Changing a Minibinder Against a Flavobacteriaceae Lipoprotein

The target is a lipoprotein from Flavobacteriaceae: MSCDSDGGFDPNTEQRIDFEKFTLVTPLDWVRFYPQGTDGFFGGLTNNRDTLYFDYGVFSFSSIDDVSENDETISFQELIVGGYSSKIVLEKREGEISTRFSFYSDKKDGTNLNRLYCYAPKDQELIKGIFLSHRFK

The starting binder has 77 residues: QDFPDDYEKLDELFRELQRLFTKIFDRRIERLAARAAAAGGGEDAAADARREVLEIQAFKHEMMYTIRQYLERRARQ

Predicted starting complex, target first:
């Protein structure tokens, strides 16, 4: 059993998934998916109850400083994850579209930015745990 | 006229287009992903929705890559 303090996980119940530009720690029943040849710029992961999508790099969002509260925001948290400026946002979406639970992280180097998002999350506490495990590579 | 100012405005217009295309594609991804999540969790329907989202993400990245290459060439001139 590994007792690595920088990520903090139990290998009997959790796994580290490598998305090429970042890693996440998830329960063992989460599976990564993305098209061949994406070079780690987009994709997702799922346990068949909740699905997270990610969108990495300058095509995702311009700067974490542009991520702000508005009238649709249910909760908004600014924090440091893995040593980098990050935000966790829960927001209501109008129409038939349910809530969105999102994580943003930004190295502030103009290149390494990541957004993870889940629509209609079933288990927000678990998903937040996955967000907090985010580490840029 | 201020010729350098015209180039700066063109660069800003392309960056604004980049933001707009991101918003349009993200909204389309949002609608597909939210419908799949709300449909009651059939594995086949969820897998189909994930595949459709990935196809839209691929298209978004190709378009955004093209815009980015244009902006980078401008910066080198």
């Amino acid at each position: 059993m590994s007792c690595d303090s920088d990520g903090g996980f139990d290998p009997n119940t959790e796994q580290r998934i490598d998305f090429e530009k970042f890693t996440l720690v998830t329960p063992l029943d989460w599976v990564r998916f993305y098209p061949q040849g994406t070079d780690g710029f987009f994709g997702g992961l799922t346990n068949n109850r909740d699905t997270l999508y990610f969108d990495y790099g300058v095509f995702s969002f311009s700067s974490i400083d542009d991520v702000s509260e508005n009238d649709e925001t249910i909760s908004f948290q600014e924090l440091i994850v893995g040593g980098y400026s990050s935000k966790i946002v829960l927001e209501k979406r109008e129409g038939e579209i349910s809530t969105r639970f999102s994580f943003y992280s930004d190295k502030k180097d103009g290149t390494n930015l990541n957004r993870l998002y889940c629509y209609a999350p079933k288990d927000q506490e678990l998903i937040k745990g996955i967000f907090l495990s985010h580490r840029f590579k | 006229q201020d010729f350098p100012d015209d180039y700066e405005k063109l660069d800003e217009l392309f960056r604004e287009l980049q933001r707009l295309f991101t918003k349009i594609f993200d909204r389309r991804i949002e609608r597909l992903a939210a419908r799949a999540a709300a449909a009651g969790g059939g594995e086949d329907a969820a897998a189909d929705a994930r595949r459709e989202v990935l196809e839209i993400q691929a298209f978004k990245h190709e378009m955004m890559y093209t815009i980015r290459q244009y902006l980078e060439r401008r910066a080198r001139q």

Every structure and outcome here is computed, and none has been measured in an experiment.

Is a binder mutant with leucine in place of Ala49 and phenylalanine in place of both Leu54 and Gln57 at a disadvantage in binding the target?

Prediction: Yes, this trio in the second helix is deleterious. Position 49 only grazes target Tyr53 either way. Both new rings find aromatic partners, but Phe54 gives up target Tyr34, and Phe57 cannot make glutamine's hydrogen bonds to the target's Tyr117 and Phe54 backbone. No single change can be blamed.

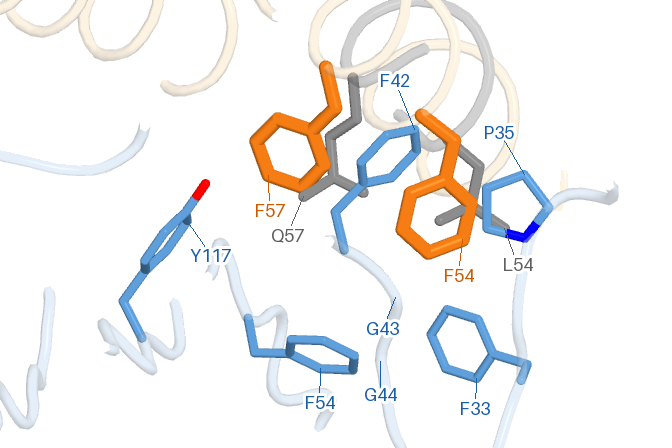
Phenylalanine in place of binder Leu54 and Gln57, with old side chains gray, new ones orange, and target residues, including Phe33, Phe42 and Tyr117, blue. Each close-up shows one of several predicted models, with close polar atoms joined by dashes; the text follows the consensus of the predictions, so the two can differ.

What is your verdict on leucine in place of Arg35, in the binder's first helix: tighter, looser, or the same binding?

Prediction: About the same. Neither side chain keeps a steady hold on the target, which probably explains why removing the charge matters little. The starting design stays.

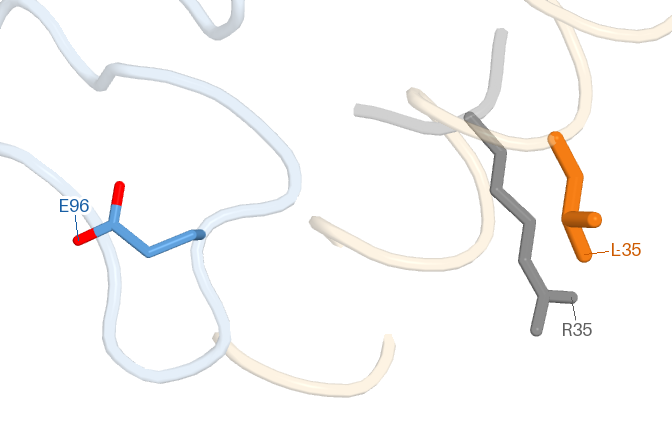
Leucine in place of binder Arg35, with target Glu96.

Is arginine in place of Asp26, in the binder's first helix, a help, a hindrance, or neither?

Prediction: A hindrance. Aspartate forms a salt bridge with target Arg115, despite lying near the negative target Asp55. Arginine finds no lasting partner, so losing the bridge seems to outweigh any relief from repulsion.

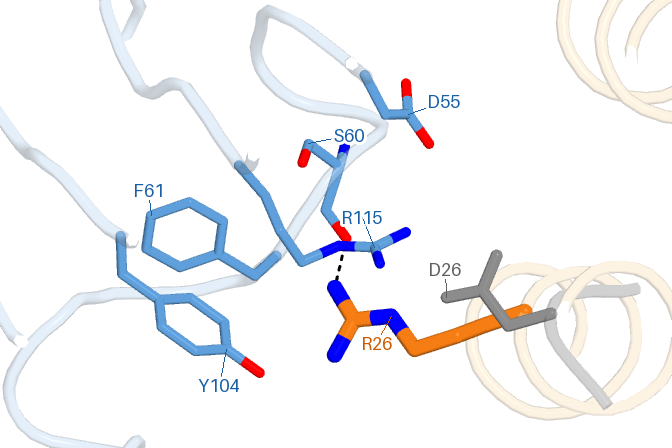
Arginine in place of binder Asp26, with target Asp55 and Arg115.

Does the binder gain affinity with glutamate in place of Asp26, leucine in place of Gln57 and proline in place of Ala58?

Prediction: No, it loses affinity. The original residues engage the target's Arg115, Tyr117 and Phe42, but the mutant cannot be placed reliably, so its contacts are unknown. Proline may disrupt the second helix, though its effect is not isolated.

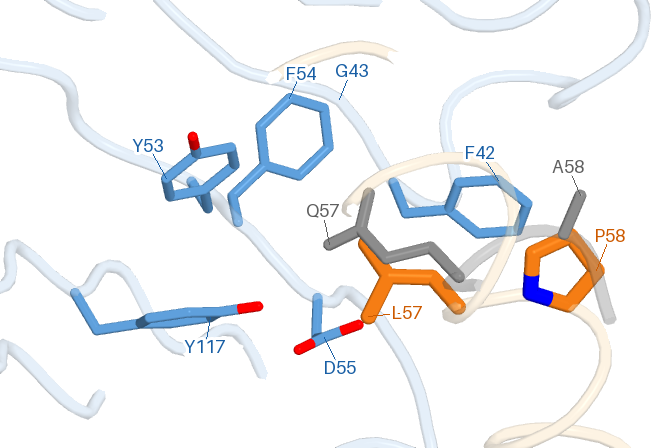
Leucine and proline in place of binder Gln57 and Ala58, with target Phe42, Tyr53 and Tyr117.

Does a mutant with methionine in place of binder Gln57 retain, exceed, or fall short of the starting design's binding?

Prediction: It exceeds it. Methionine surrenders glutamine's hydrogen bonds, stays against target Phe42 and reaches target Asp55. A flexible, nonpolar side chain may suit this largely aromatic patch better than an amide. This mutant becomes the best design so far.

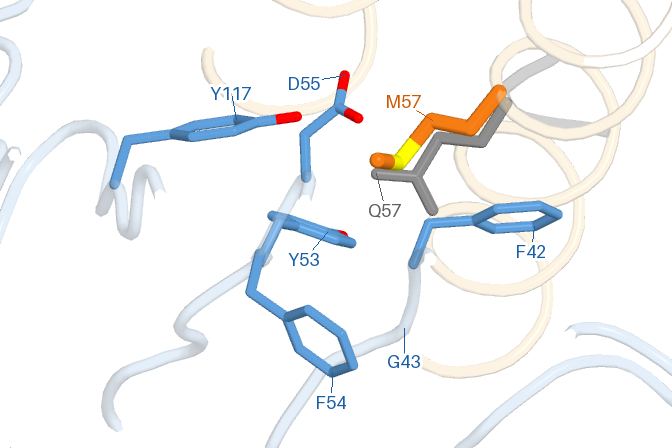
Methionine in place of binder Gln57, with target Phe42, Asp55 and Tyr117.

Is aspartate in place of Gln18, in the binder's first helix, deleterious to binding?

Prediction: Yes, deleterious. Glutamine hydrogen-bonds to the backbone of target Val58. Aspartate instead pairs with target Arg115, while binder Asp26 shifts from that arginine to target Arg100. The new salt bridge may merely displace an existing one, at the price of the backbone bond.

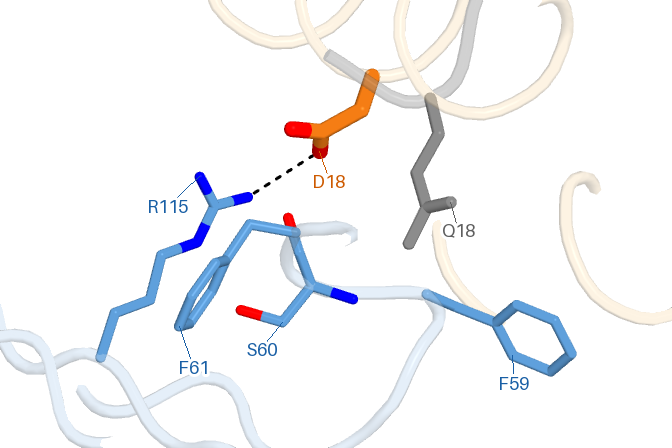
Aspartate in place of binder Gln18, with target Phe59 and Arg115 and the old binder laid onto the new pose.

How would you call alanine in place of binder Ile29, asparagine in place of Glu30 and proline in place of Arg50: tighter, looser, or the same?

Prediction: Looser. Position 29 exchanges target Tyr117 for Tyr119, and Asn30 trades a salt bridge with target Arg93 for a hydrogen bond to target Glu96. Where Arg50 lies across the target's Phe33, Thr46 and Thr51, proline reaches only Phe33. Lost charge pairing, thinner packing and helix strain could all contribute.

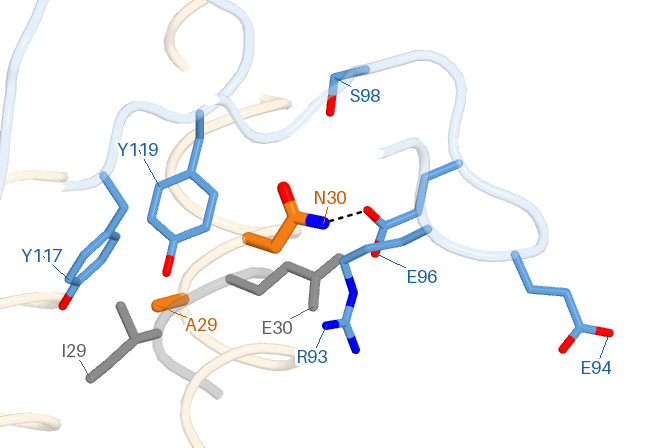
Asparagine and alanine in place of binder Glu30 and Ile29, with target Arg93, Glu96, Tyr117 and Tyr119.

Could you give me your verdict on lysine in place of Arg50, in the binder's second helix: a help, a hindrance, or neither?

Prediction: A hindrance. Lysine keeps the positive charge and still meets the target's Phe33 and Thr51, but misses Thr46. Arginine's broad, flat tip seems to offer something that charge alone does not.

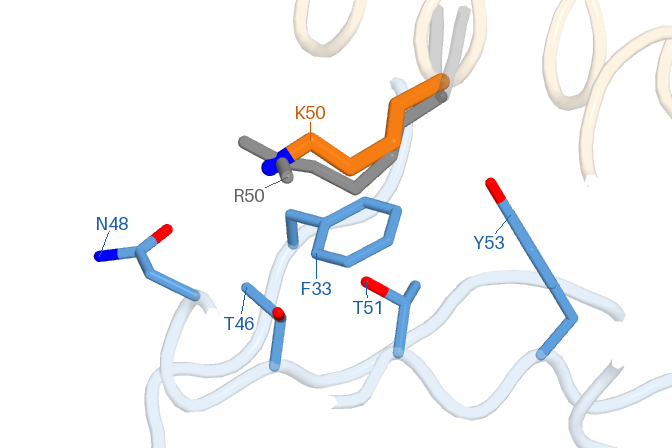
Lysine in place of binder Arg50, with target Phe33, Thr46 and Thr51.

Is proline in place of binder Asp26 a gain-of-affinity change?

Prediction: No, it reduces affinity. The salt bridge to target Arg115 disappears, and proline only brushes target Tyr119. Lacking a backbone amide hydrogen, it may also distort the first helix, where Gln18 loses its bond to target Val58.

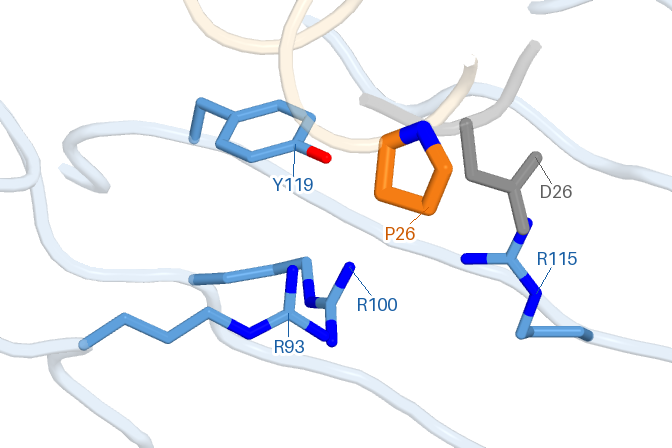
Proline in place of binder Asp26, with target Arg100, Arg115 and Tyr119.

With arginine in place of Gln18 and serine in place of Asp26, does the binder retain, exceed, or fall short of the binding of the best design so far?

Prediction: It roughly retains it. Arg18 keeps the bond to the target's Val58 backbone, rests against its Phe59, Phe61 and Ser62, and hydrogen-bonds to that serine. Ser26 lets go of target Arg115. The gain may offset the loss, and neither change is carried forward.

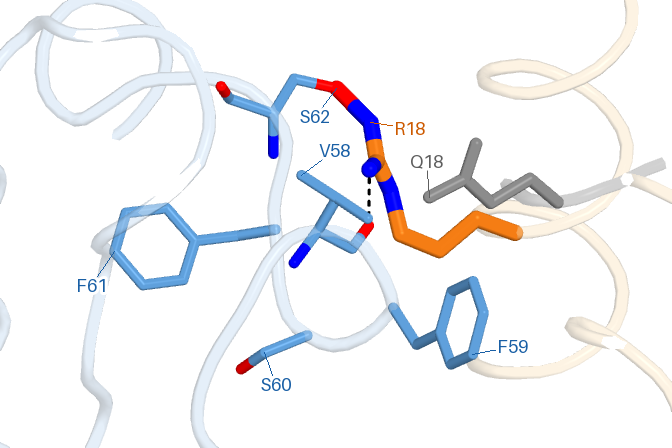
Arginine in place of binder Gln18, with target Val58, Phe59, Phe61 and Ser62.

Is it deleterious to put aspartate in place of binder Glu30 and isoleucine in place of Met57?

Prediction: No, it is advantageous. The shorter acid keeps the salt bridge to target Arg93 and adds a hydrogen bond to target Tyr119. Isoleucine meets the target's Phe42 and Asp55 as methionine does, but with a stiffer, branched shape. Elsewhere, binder Gln18 reaches target Ser62, and binder Arg19 pairs with target Asp66. The credit cannot be divided here, and both changes enter the best design so far.

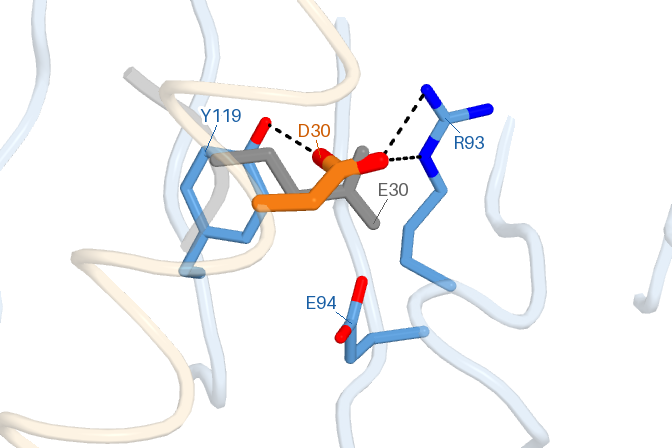
Aspartate in place of binder Glu30, with target Arg93 and Tyr119.

Is binding tighter, looser, or the same with isoleucine in place of binder Arg50 and valine in place of Ala58?

Prediction: Much looser. Ile50 holds the target's Phe33 and Thr51 but loses Tyr53, while Val58 touches target Pro35 as well as Phe42. These modest shifts hardly explain so large a drop. Arginine's reach may be missed, or valine may crowd a spot suited to alanine.

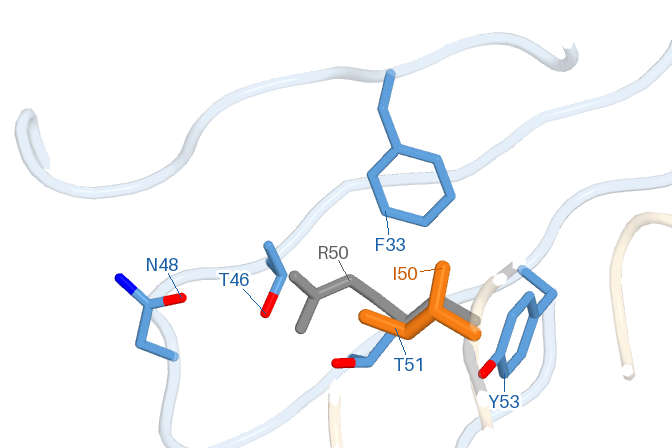
Isoleucine in place of binder Arg50, with target Phe33, Thr51 and Tyr53.

Would glutamate in place of binder Asp30, together with leucine in place of Tyr65, be a help, a hindrance, or neither?

Prediction: A hindrance. Glutamate still pairs with target Arg93, but its hydrogen bond goes to target Ser98 rather than Tyr119. On the second helix, leucine scarcely reaches target Phe59, against which the tyrosine rests. Either change could be responsible.

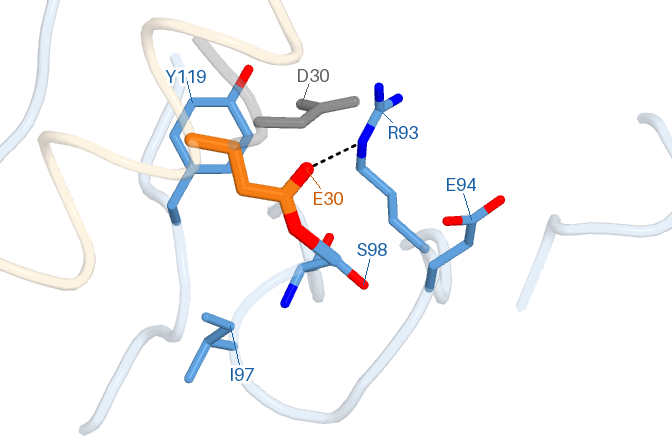
Glutamate in place of binder Asp30, with target Arg93, Ser98 and Tyr119.

Does affinity rise with isoleucine in place of binder Phe14, tyrosine in place of Ile29 and methionine in place of Ile57?

Prediction: No, it falls sharply. In the first helix, position 14 loses target Phe59 and only skims Val58. Positions 29 and 57 keep their partners, yet the salt bridges from binder Arg19 to target Asp66 and from binder Asp26 to target Arg115 vanish. The changes together may alter how the helices sit.

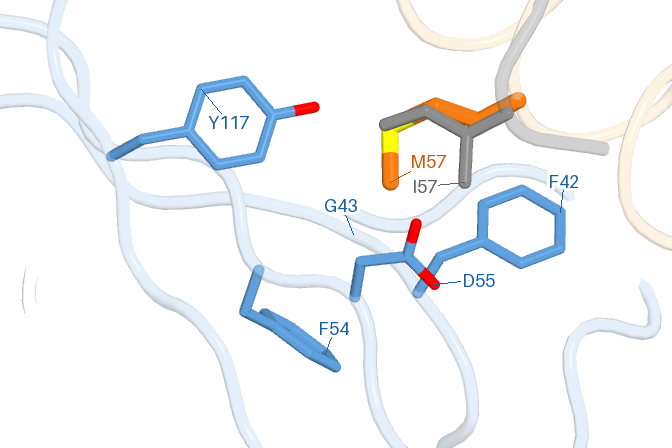
Methionine in place of binder Ile57, with target Phe42 and Asp55.

Does the mutant with lysine in place of binder Leu54 retain, exceed, or fall short of the binding of the best design so far?

Prediction: It falls far short. Leucine nestles among the target's Phe33, Tyr34, Pro35 and Gly43, whereas the lysine mutant has no trustworthy placement. The likely cost is burying a charge on a mostly nonpolar surface.

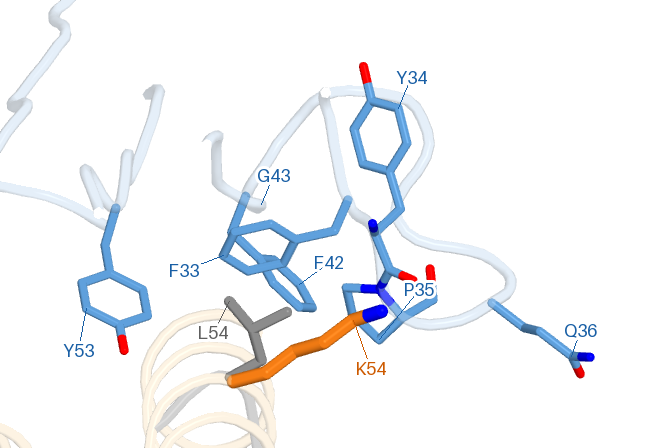
Lysine in place of binder Leu54, laid onto the earlier design's pose, with target Phe33, Tyr34, Pro35 and Gly43.

Is arginine in place of both binder His61 and Tyr65, with alanine in place of Glu62, deleterious to binding?

Prediction: No, it is advantageous. Arg61 keeps histidine's contacts with the target's Phe41, Phe42 and Phe59, turns a hydrogen bond with target Asp55 into a salt bridge, and bonds to the backbone of target Tyr56. Arg65 still leans on target Phe59, and position 62 has no stable partner before or after. Arginine plausibly suits an acid surrounded by aromatic rings, but no mutant separates these changes. All three join the best design so far.

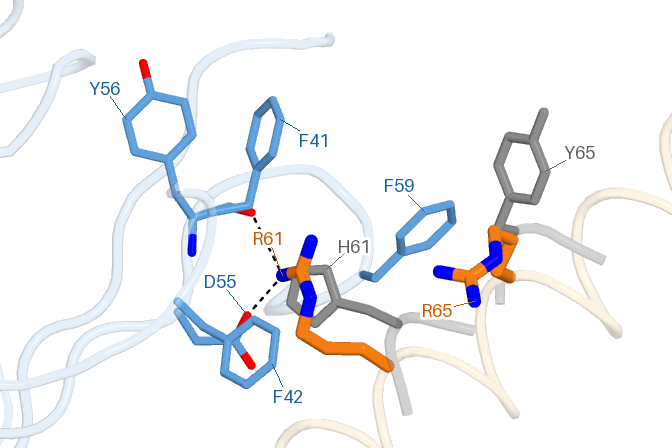
Arginine in place of binder His61 and Tyr65, with target Phe41, Phe42, Asp55, Tyr56 and Phe59.

What is your verdict on methionine alone in place of binder Ile57: tighter, looser, or the same?

Prediction: Much looser. Both side chains touch the target's Phe42 and Tyr53, and methionine even adds Asp55, so local contacts do not explain the drop. On the other helix, however, binder Gln18 loses target Phe61 and its bonds to the target's Val58 and Phe59 backbone. Isoleucine's shape may help seat the whole binder.

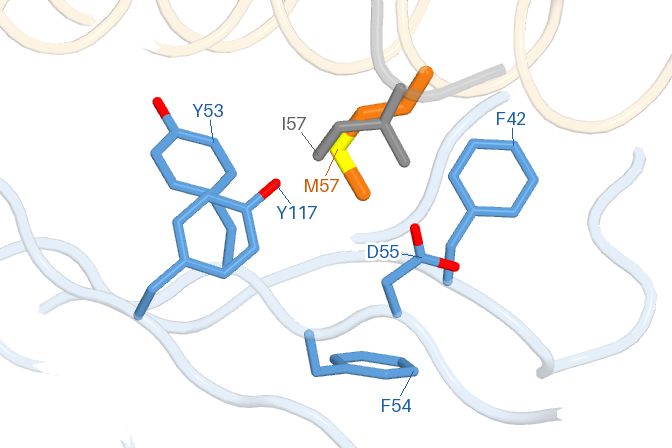
Methionine in place of binder Ile57, with target Phe42, Tyr53 and Asp55.

The best design overall carries Asp30, Ile57, Arg61, Ala62 and Arg65, has a confidently modelled interface, and is predicted to bind far better than the start: QDFPDDYEKLDELFRELQRLFTKIFDRRIDRLAARAAAAGGGEDAAADARREVLEIIAFKRAMMRTIRQYLERRARQ

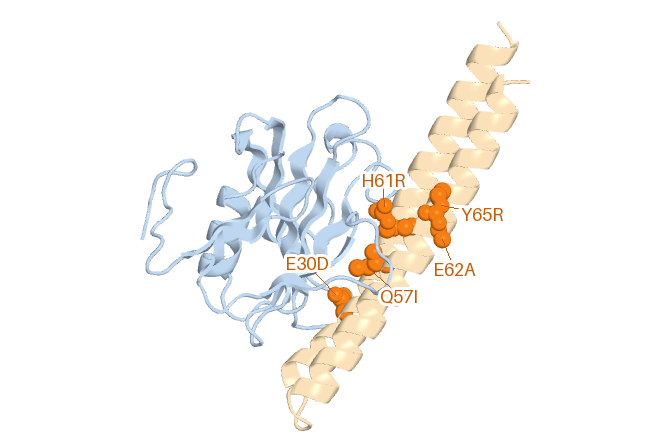
The final complex, with the target pale blue, the binder pale orange, and side chains that differ from the start as orange spheres.

So what does this target want from a binder? On the second helix, the predictions favor nonpolar side chains against the target's Phe33, Phe42 and Tyr53: leucine at 54, a small alanine at 58, and isoleucine at 57, where it beats methionine, which earlier beats glutamine. Arginines flank this patch, with binder Arg50 across target Phe33 and binder Arg61 paired with target Asp55, while the binder's Met64, Arg65 and Arg68 cover target Phe59.

On the first helix, the predictions favor aspartates at 26 and 30, facing the target's Arg93, Arg100 and Arg115, and a hydrogen-bond donor at 18 for the target loop from Val58 to Ser62. They disfavor lysine at binder position 50 or 54, aspartate at 18, and arginine at 26. Every mutant that puts proline into a helix is also predicted to bind less well, though only at 26 is proline tried alone.